The target was an HPt domain-containing protein from Eggerthellaceae, and the sequence used may represent a single domain of it. The binding site, approached here by a nanobody (VHH), was a largely helical surface with a short stretch of loop, mixing nonpolar side chains with polar and charged ones.

Target sequence: MDHRLQQLETLGIDVETTLKRFCGDADLLMSMLAVLIQEDVLEQLPEALRAKDYRAAESIAHAVKGTAANLGLASLSAQCDALAQAIRTNQLHDAESLASTALASYRTVRAHIAALS

Starting nanobody: EVQLLESGGGEVQPGGSLRLSCAASGFTFSDYYMSWYRQAPGKQREWVSTISPRSSAVYAESVKGRFTISRDNAKNTLYLQMSSLRAEDTAVYYCAAVKMSRRFPRDDRYWGQGTLVTVKP

Co-folded model of the target and the binder:
Amino acid sequence: MDHRLQQLETLGIDVETTLKRFCGDADLLMSMLAVLIQEDVLEQLPEALRAKDYRAAESIAHAVKGTAANLGLASLSAQCDALAQAIRTNQLHDAESLASTALASYRTVRAHIAALS
Amino acid sequence: EVQLLESGGGEVQPGGSLRLSCAASGFTFSDYYMSWYRQAPGKQREWVSTISPRSSAVYAESVKGRFTISRDNAKNTLYLQMSSLRAEDTAVYYCAAVKMSRRFPRDDRYWGQGTLVTVKP
Repeated sequence: MDHRLQQLETLGIDVETTLKRFCGDADLLMSMLAVLIQEDVLEQLPEALRAKDYRAAESIAHAVKGTAANLGLASLSAQCDALAQAIRTNQLHDAESLASTALASYRTVRAHIAALS
Repeated sequence: EVQLLESGGGEVQPGGSLRLSCAASGFTFSDYYMSWYRQAPGKQREWVSTISPRSSAVYAESVKGRFTISRDNAKNTLYLQMSSLRAEDTAVYYCAAVKMSRRFPRDDRYWGQGTLVTVKP
């Protein structure tokens, strides 16, 4: 477990601060990271945008923003926030670029978490 | 008042099955990540499984393929179906609830009082 936590730092997670949020329970933190990649919610984003379902796209971004923030994935959270904001303010040409950025970050996270198993 | 009340523990032979339940009240159950933990005598508490509000589940390697976590949000109940039980599964089993909200989790993670599972040698 400890070496797996050290590997999370390569994702940019401040492990000490994040672990304090979970009362020192590393298994809980790892389990919630595993749930994030298993639910794979952000991968629904390309279809939502292709279908021009911007309500769905904003909802997806907002959900992942909150989960990512709690798990210490600050870059992913900020990218999802920027995406949700662009959709909400009708800056839709920006939304496609922001979605690509968020998806790339998420896919990097997913690959790292999967390698820890 | 928040309550998590485990039940379904008992004695079982190796290879047997048990179904644990955790009845929840005092909070919006459907908003919470639910987990099972266990603690064998003289050992540290060990995480067993977590299930998300959307019923996505993950397991400790030691129980994968033998245990199934599930939830019924309409009945505010968490379950753990245990099969192919082994002596090393003997422990007090606890359910726990954590809300993953806009705010970070705090010391108000909720715990049940536990139910004893004994797998005879």

Residues were numbered sequentially along each chain, without an antibody numbering scheme. All structures and binding outcomes were computed, and none was measured.

The first design combined R54K in CDR2 with R109Q in CDR3. Arg54 had only grazed target Glu39, whereas Arg109 lay against target Asp25 and Leu28 and formed a salt bridge with the aspartate. Predicted affinity fell sharply relative to the starting nanobody, which remained the running best. No reliable pose emerged. Lysine preserves a positive charge and glutamine does not, making position 109 the likelier cause.

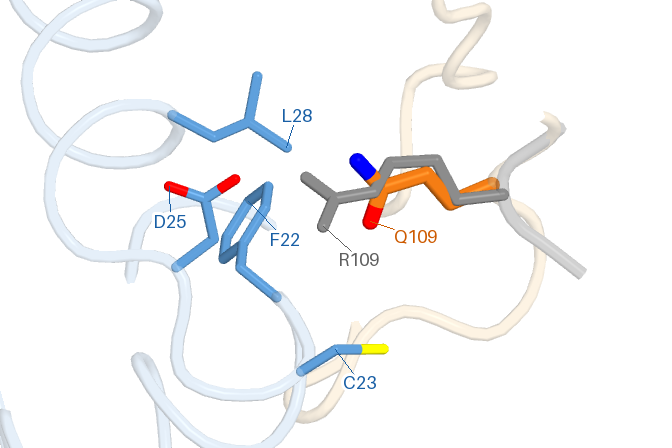
R109Q overlaid on the earlier pose, with the old side chain gray, the new one orange, and target Phe22, Cys23, Asp25 and Leu28 blue. In every panel, a dashed line is a polar contact in that particular model; the text follows the consensus of the predictions, so the two can differ.

The next design paired S52W with R109Y, replacing a CDR2 serine that hydrogen-bonded to target Glu39 and the arginine that bridged to target Asp25. Together they probably impaired binding severely, according to the model, which could not place the binder with confidence. Tryptophan may have been too large for the serine's position, and tyrosine offered no charge to complement the aspartate.

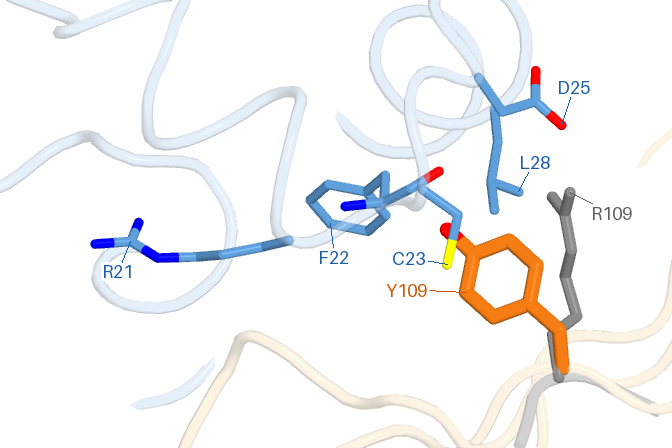
R109Y overlaid on the earlier pose, near target Arg21, Cys23, Asp25 and Leu28.

F104L changed a CDR3 phenylalanine that rested against target Arg21. The binder bearing it was predicted to engage the target about as tightly as the running best, and it was not kept. Leu104 made no persistent contact, suggesting that the ring's contact had contributed little.

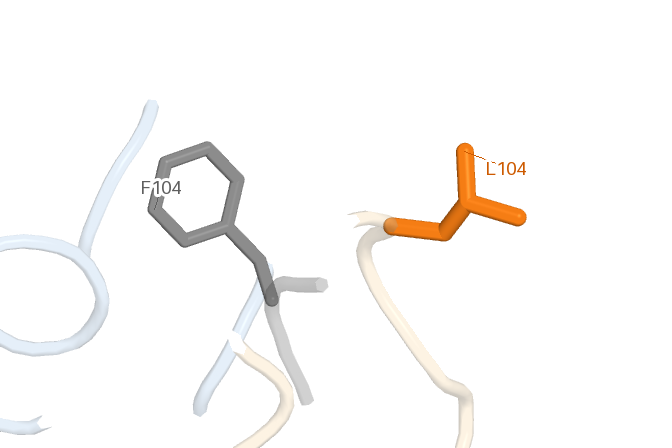
F104L, with the old binder overlaid on the new pose.

Y33F removed the hydroxyl from a CDR1 tyrosine that lay against target Met32. This was likely a large improvement in predicted binding, and the design became the running best. Phe33 retained the methionine contact and also reached target Val35. A purely nonpolar ring plausibly suited these hydrophobic neighbours better, since burying a hydroxyl without a hydrogen-bond partner is costly.

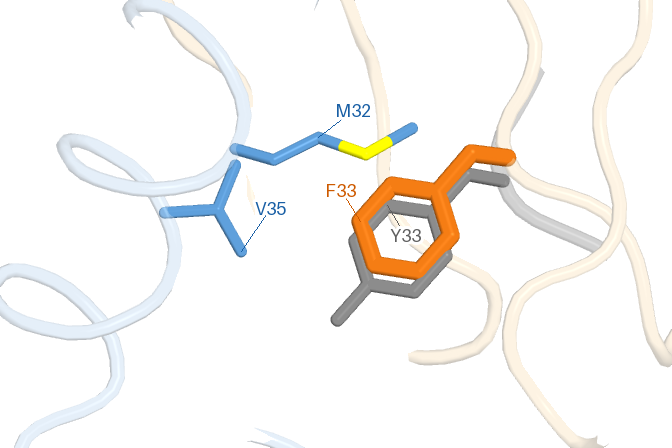
Y33F beside target Met32 and Val35.

On this background, F33H, T50L and R109H altered the ring on target Met32 and Val35, the CDR2 threonine hydrogen-bonded to target Ser31, and the arginine paired with target Asp25. Our model estimated that the combination greatly diminished binding, and it gave no dependable pose. Any of the three could have contributed: histidine is more polar than phenylalanine and, unlike arginine, mostly uncharged, while the leucine side chain cannot hydrogen-bond.

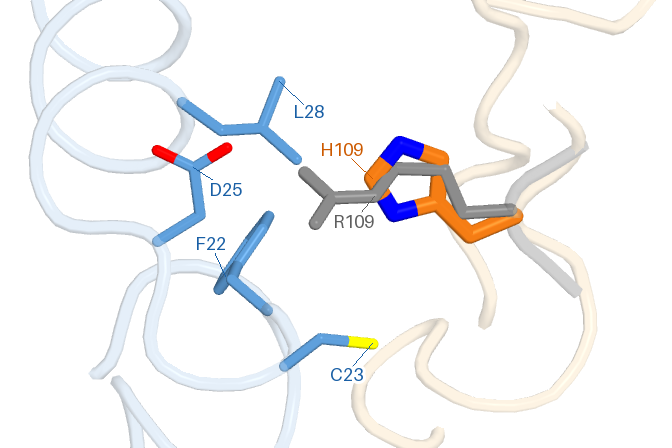
R109H overlaid on the earlier pose, near target Cys23, Asp25 and Leu28.

F33N and T50P changed the same ring and threonine, while R54Y replaced an arginine that now formed a salt bridge with target Glu39. The variant was expected to leave the binder far less able to bind. In a different pose, Asn33 met target Leu28 and hydrogen-bonded to target Ser31, Pro50 lay against target Met32, and Tyr54 had no lasting partner. These contacts apparently could not compensate for the lost aromatic packing and charge pairing.

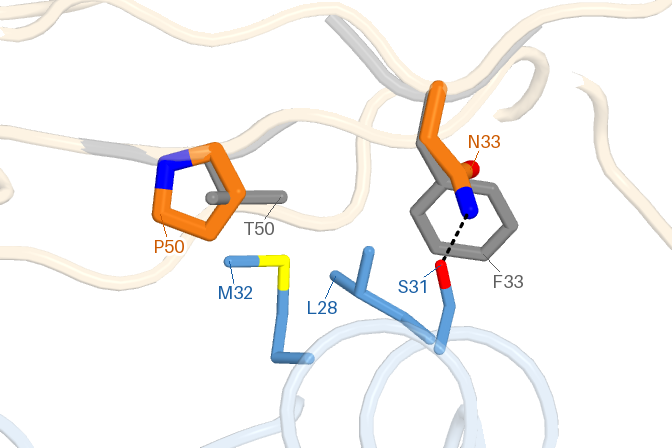
F33N and T50P near target Leu28, Ser31 and Met32, with the old binder overlaid on the new pose.

M100G and D107M both fell in CDR3. Met100 had nestled among target Phe22, Met32, Thr67, Asn70 and Leu71, whereas Asp107 merely brushed target Cys23. Computed affinity decreased steeply relative to the running best. The binder docked differently, with Gly100 making no steady contact and Met107 lying against target Ala34 and Gln38, its backbone hydrogen-bonded to the latter. Glycine has no side chain, so emptying the methionine's largely hydrophobic niche was the most plausible cause.

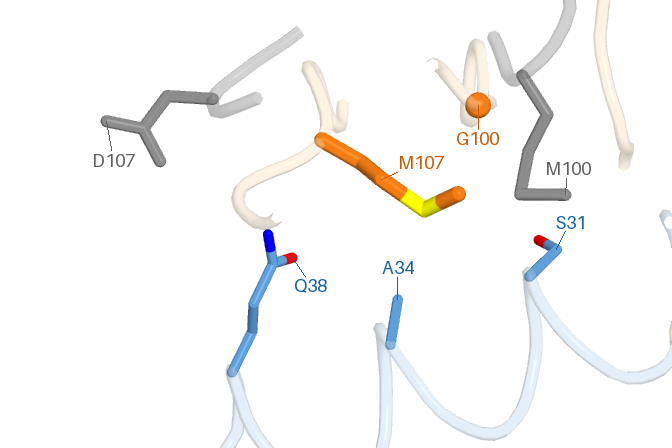
M100G and D107M with target Ser31, Ala34 and Gln38, the old binder overlaid on the new pose.

Within CDR2, T50M and S56L replaced the hydrogen-bond partners of target Ser31 and Gln38, respectively, and V58Y replaced a valine seated against target Ser31, Ala34 and Val35. The set probably impaired modelled binding heavily, and no credible pose was found. All three side chains grew and two lost their hydroxyls, so crowding may have compounded the loss of hydrogen bonds.

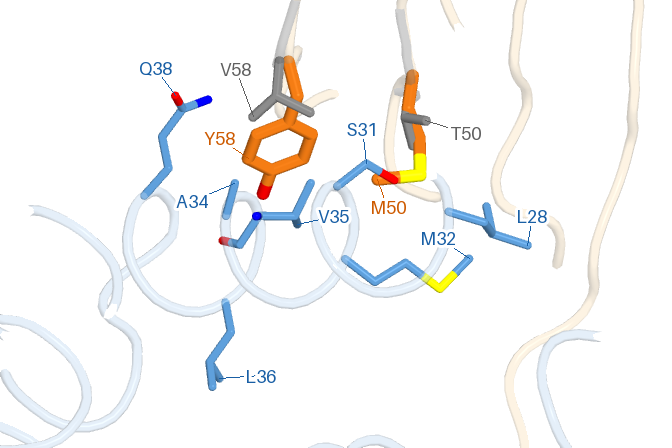
V58Y and T50M overlaid on the earlier pose, near target Ser31, Met32, Ala34 and Val35.

Another design combined S56T with F104L and P105D in CDR3. Ser56 had hydrogen-bonded to target Gln38 and touched target Glu39, Phe104 had leaned on target Arg21, and Pro105 had no regular contact. This binder was predicted to engage the target more tightly than the running best, and all three replacements were carried forward. Thr56 lay against target Val35, Gln38 and Glu39 and hydrogen-bonded to the glutamate, while Leu104 and Asp105 made no stable contact. Threonine, which adds a methyl group while keeping a hydroxyl, offered the readiest explanation, although it was never tested alone.

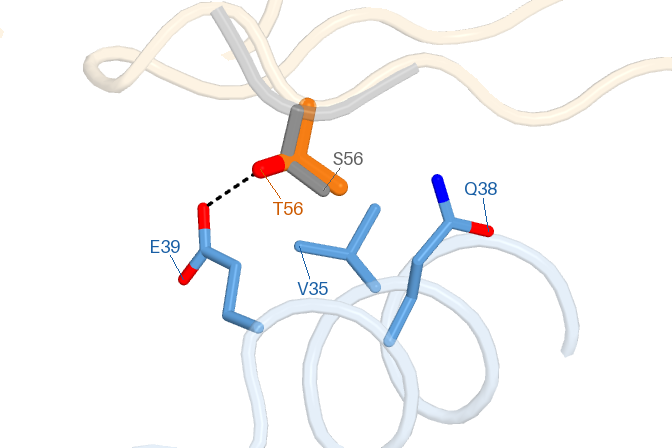
S56T beside target Val35, Gln38 and Glu39.

R54L, V98L and R109T followed. Arg54 and Arg109 had formed salt bridges with target Glu39 and Asp25, respectively, and Val98 in CDR3 had contacted target Leu28. The combination was likely a major setback for predicted binding, and the binder's placement was uncertain. Removing the positive partners of both acidic residues was a reasonable explanation, though the larger leucine at position 98 may also have fitted poorly.

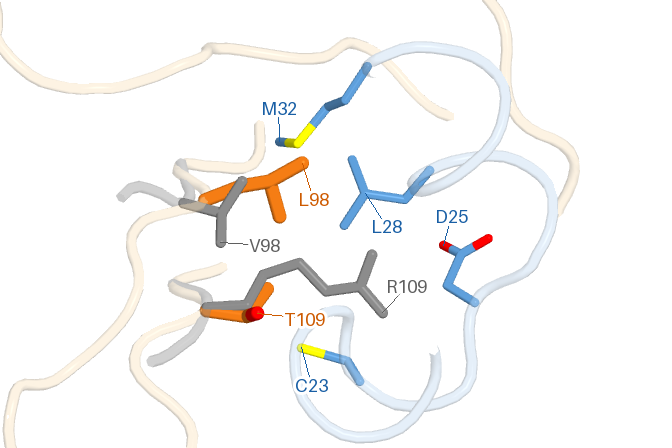
V98L and R109T overlaid on the earlier pose, near target Cys23, Asp25, Leu28 and Met32.

T50W was introduced with the CDR3 replacements R102D and L104Q. Thr50 had hydrogen-bonded to target Ser31, Arg102 had skimmed target Asn70, and Leu104 had no consistent partner. Our model estimated that binding was much diminished. The pose shifted, placing Trp50 on target Leu28 and Met32, while Asp102 and Gln104 barely reached the target. The binder's Phe33 lost target Val35, and its framework Tyr37 lost target Asp25. New hydrogen bonds, from framework Trp47 to that aspartate and from Arg109 to the backbone of target Arg21, seemingly did not offset a displacement that the bulky indole may have caused.

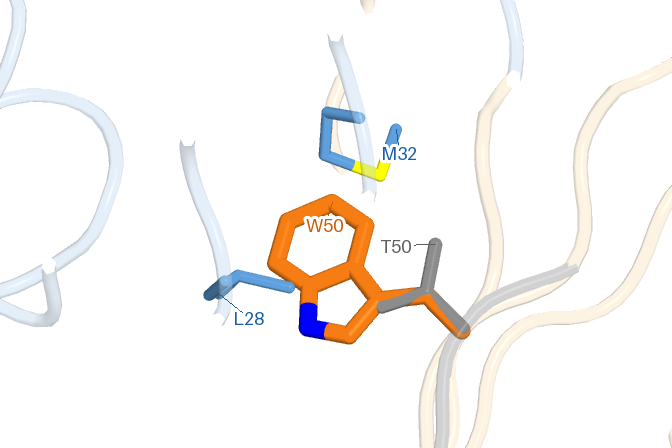
T50W near target Leu28 and Met32, with the old binder overlaid on the new pose.

S101P replaced a CDR3 serine in glancing contact with target Asn70. The variant was predicted to leave the binder about as able to bind as before, and the running best was retained. Pro101 touched the asparagine just as lightly, although the binder's Arg109 lost its contact with target Leu28. The loop appeared to tolerate a more rigid residue here without benefiting from it.

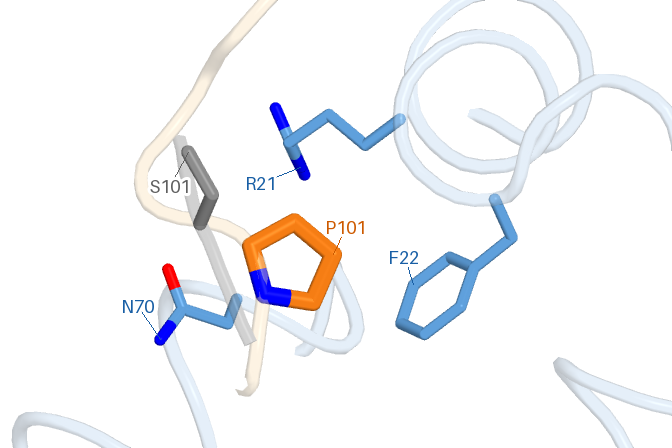
S101P with target Arg21, Phe22 and Asn70.

S101N changed the same serine beside target Asn70, together with D107I at an aspartate that by then had no steady contact. Predicted affinity increased, and this design became the running best. Asn101 formed a backbone hydrogen bond with target Asn70. Ile107 settled against target Arg21, Phe22 and Cys23 and made a main-chain to main-chain hydrogen bond with the arginine, while the binder's Thr50 lost its packing against target Ser31 but kept the hydrogen bond. A nonpolar side chain at position 107 plausibly let the loop lie closer than a strongly hydrated carboxylate had, although the two replacements were not separated.

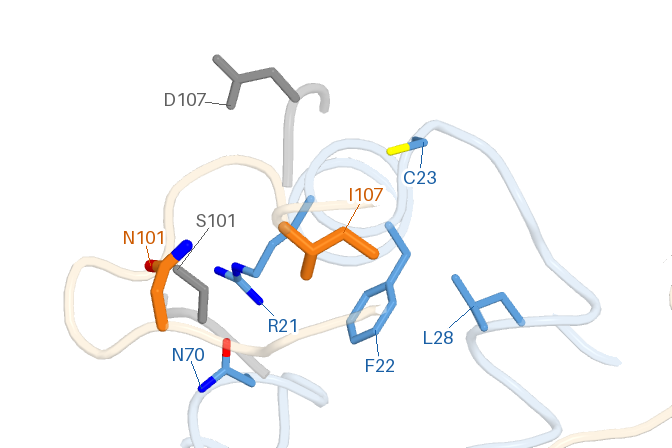
D107I and S101N near target Arg21, Phe22, Cys23 and Asn70, with the old binder overlaid on the new pose.

T50Y, R54N and V98L altered, in turn, the residues that hydrogen-bonded to target Ser31, bridged to target Glu39, and rested on target Leu28 and Met32. They probably impaired binding substantially, as modelled. Tyr50 lay against target Leu28 and Ser31 without the hydrogen bond, Asn54 touched the glutamate without a salt bridge, and Leu98 scarcely reached target Leu28. Elsewhere, the binder's Ala57 and Asn101 lost their backbone hydrogen bonds and Met100 lost target Leu71, suggesting that added bulk had loosened the wider interface.

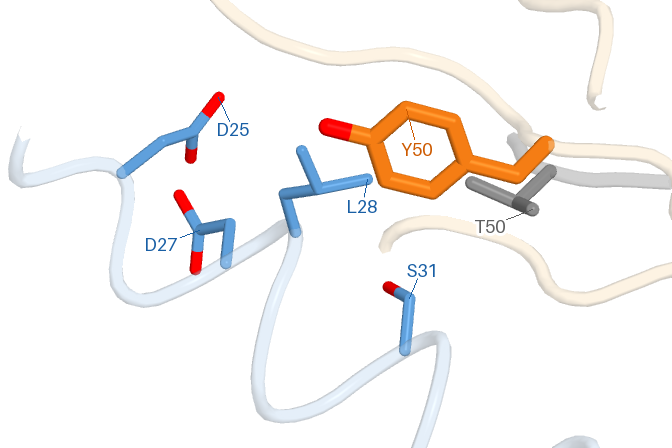
T50Y with target Asp25, Asp27, Leu28 and Ser31.

F33Y, M100K and D105P were then combined. Phe33 had covered target Met32 and Val35, Met100 had sat among target Phe22, Met32, Asn70 and Leu71, and Asp105 had grazed target Arg21. The resulting binder was expected to engage the target far less tightly than the running best. It adopted another pose, with Tyr33 hydrogen-bonded to target Asp25, Lys100 salt-bridged to target Asp27, and Pro105 against target Ile37. The new hydroxyl and charge had both found acidic partners, consistent with their being poorly accommodated on the hydrophobic patch.

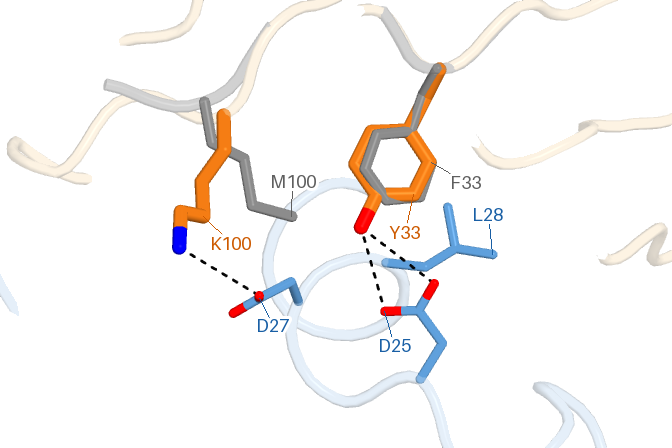
M100K and F33Y near target Asp25, Asp27 and Leu28, with the old binder overlaid on the new pose.

S35I in CDR1 accompanied T50I and D105S. Ser35 and Asp105 had lightly touched target Leu28 and Arg21, respectively, and Thr50 had hydrogen-bonded to target Ser31. The variant was predicted to leave the binder much less able to bind. In a changed pose, Ile35 brushed target Val35, Ile50 lay on target Met32, and Ser105 had no lasting contact. Isoleucine shares threonine's branching but lacks its hydroxyl, so the lost hydrogen bond may have mattered, as may the extra bulk at position 35.

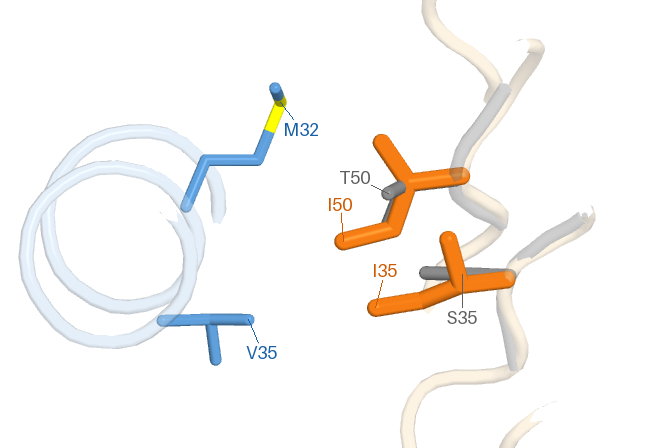
T50I and S35I near target Met32 and Val35, with the old binder overlaid on the new pose.

The best design overall carried Y33F, S56T, S101N, F104L, P105D and D107I. It had a confidently modelled interface and was predicted to bind far better than the starting nanobody.

Final sequence: EVQLLESGGGEVQPGGSLRLSCAASGFTFSDYFMSWYRQAPGKQREWVSTISPRSTAVYAESVKGRFTISRDNAKNTLYLQMSSLRAEDTAVYYCAAVKMNRRLDRIDRYWGQGTLVTVKP

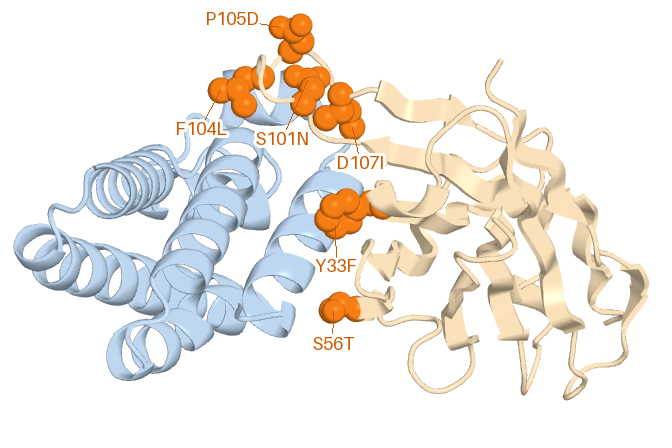
The final complex, with the target pale blue, the binder pale orange, and side chains differing from the start as orange spheres.

Taken together, the predictions favored a binder that covered target Phe22, Leu28, Met32, Val35 and Leu71 with nonpolar side chains, supplied by Phe33, Val58, Val98 and Met100. Phenylalanine over tyrosine at position 33 was the only gain traced to a single replacement. Around this core, they favored Arg54 and Arg109 opposite target Glu39 and Asp25, framework Tyr37 on that same aspartate, and small hydroxyl-bearing residues at binder positions 50, 52 and 56 for target Ser31 and Glu39. In CDR3, Ile107 against target Arg21 to Cys23 was favored together with Asn101, while positions 101 and 104 each tolerated some change. The features to avoid, inferred mostly from combined replacements, were polar groups at binder positions 33 and 100, removal of the Met100 side chain, loss of either arginine's charge, added bulk at positions 52, 58 and 98, and bulky or nonpolar substitutes for Thr50.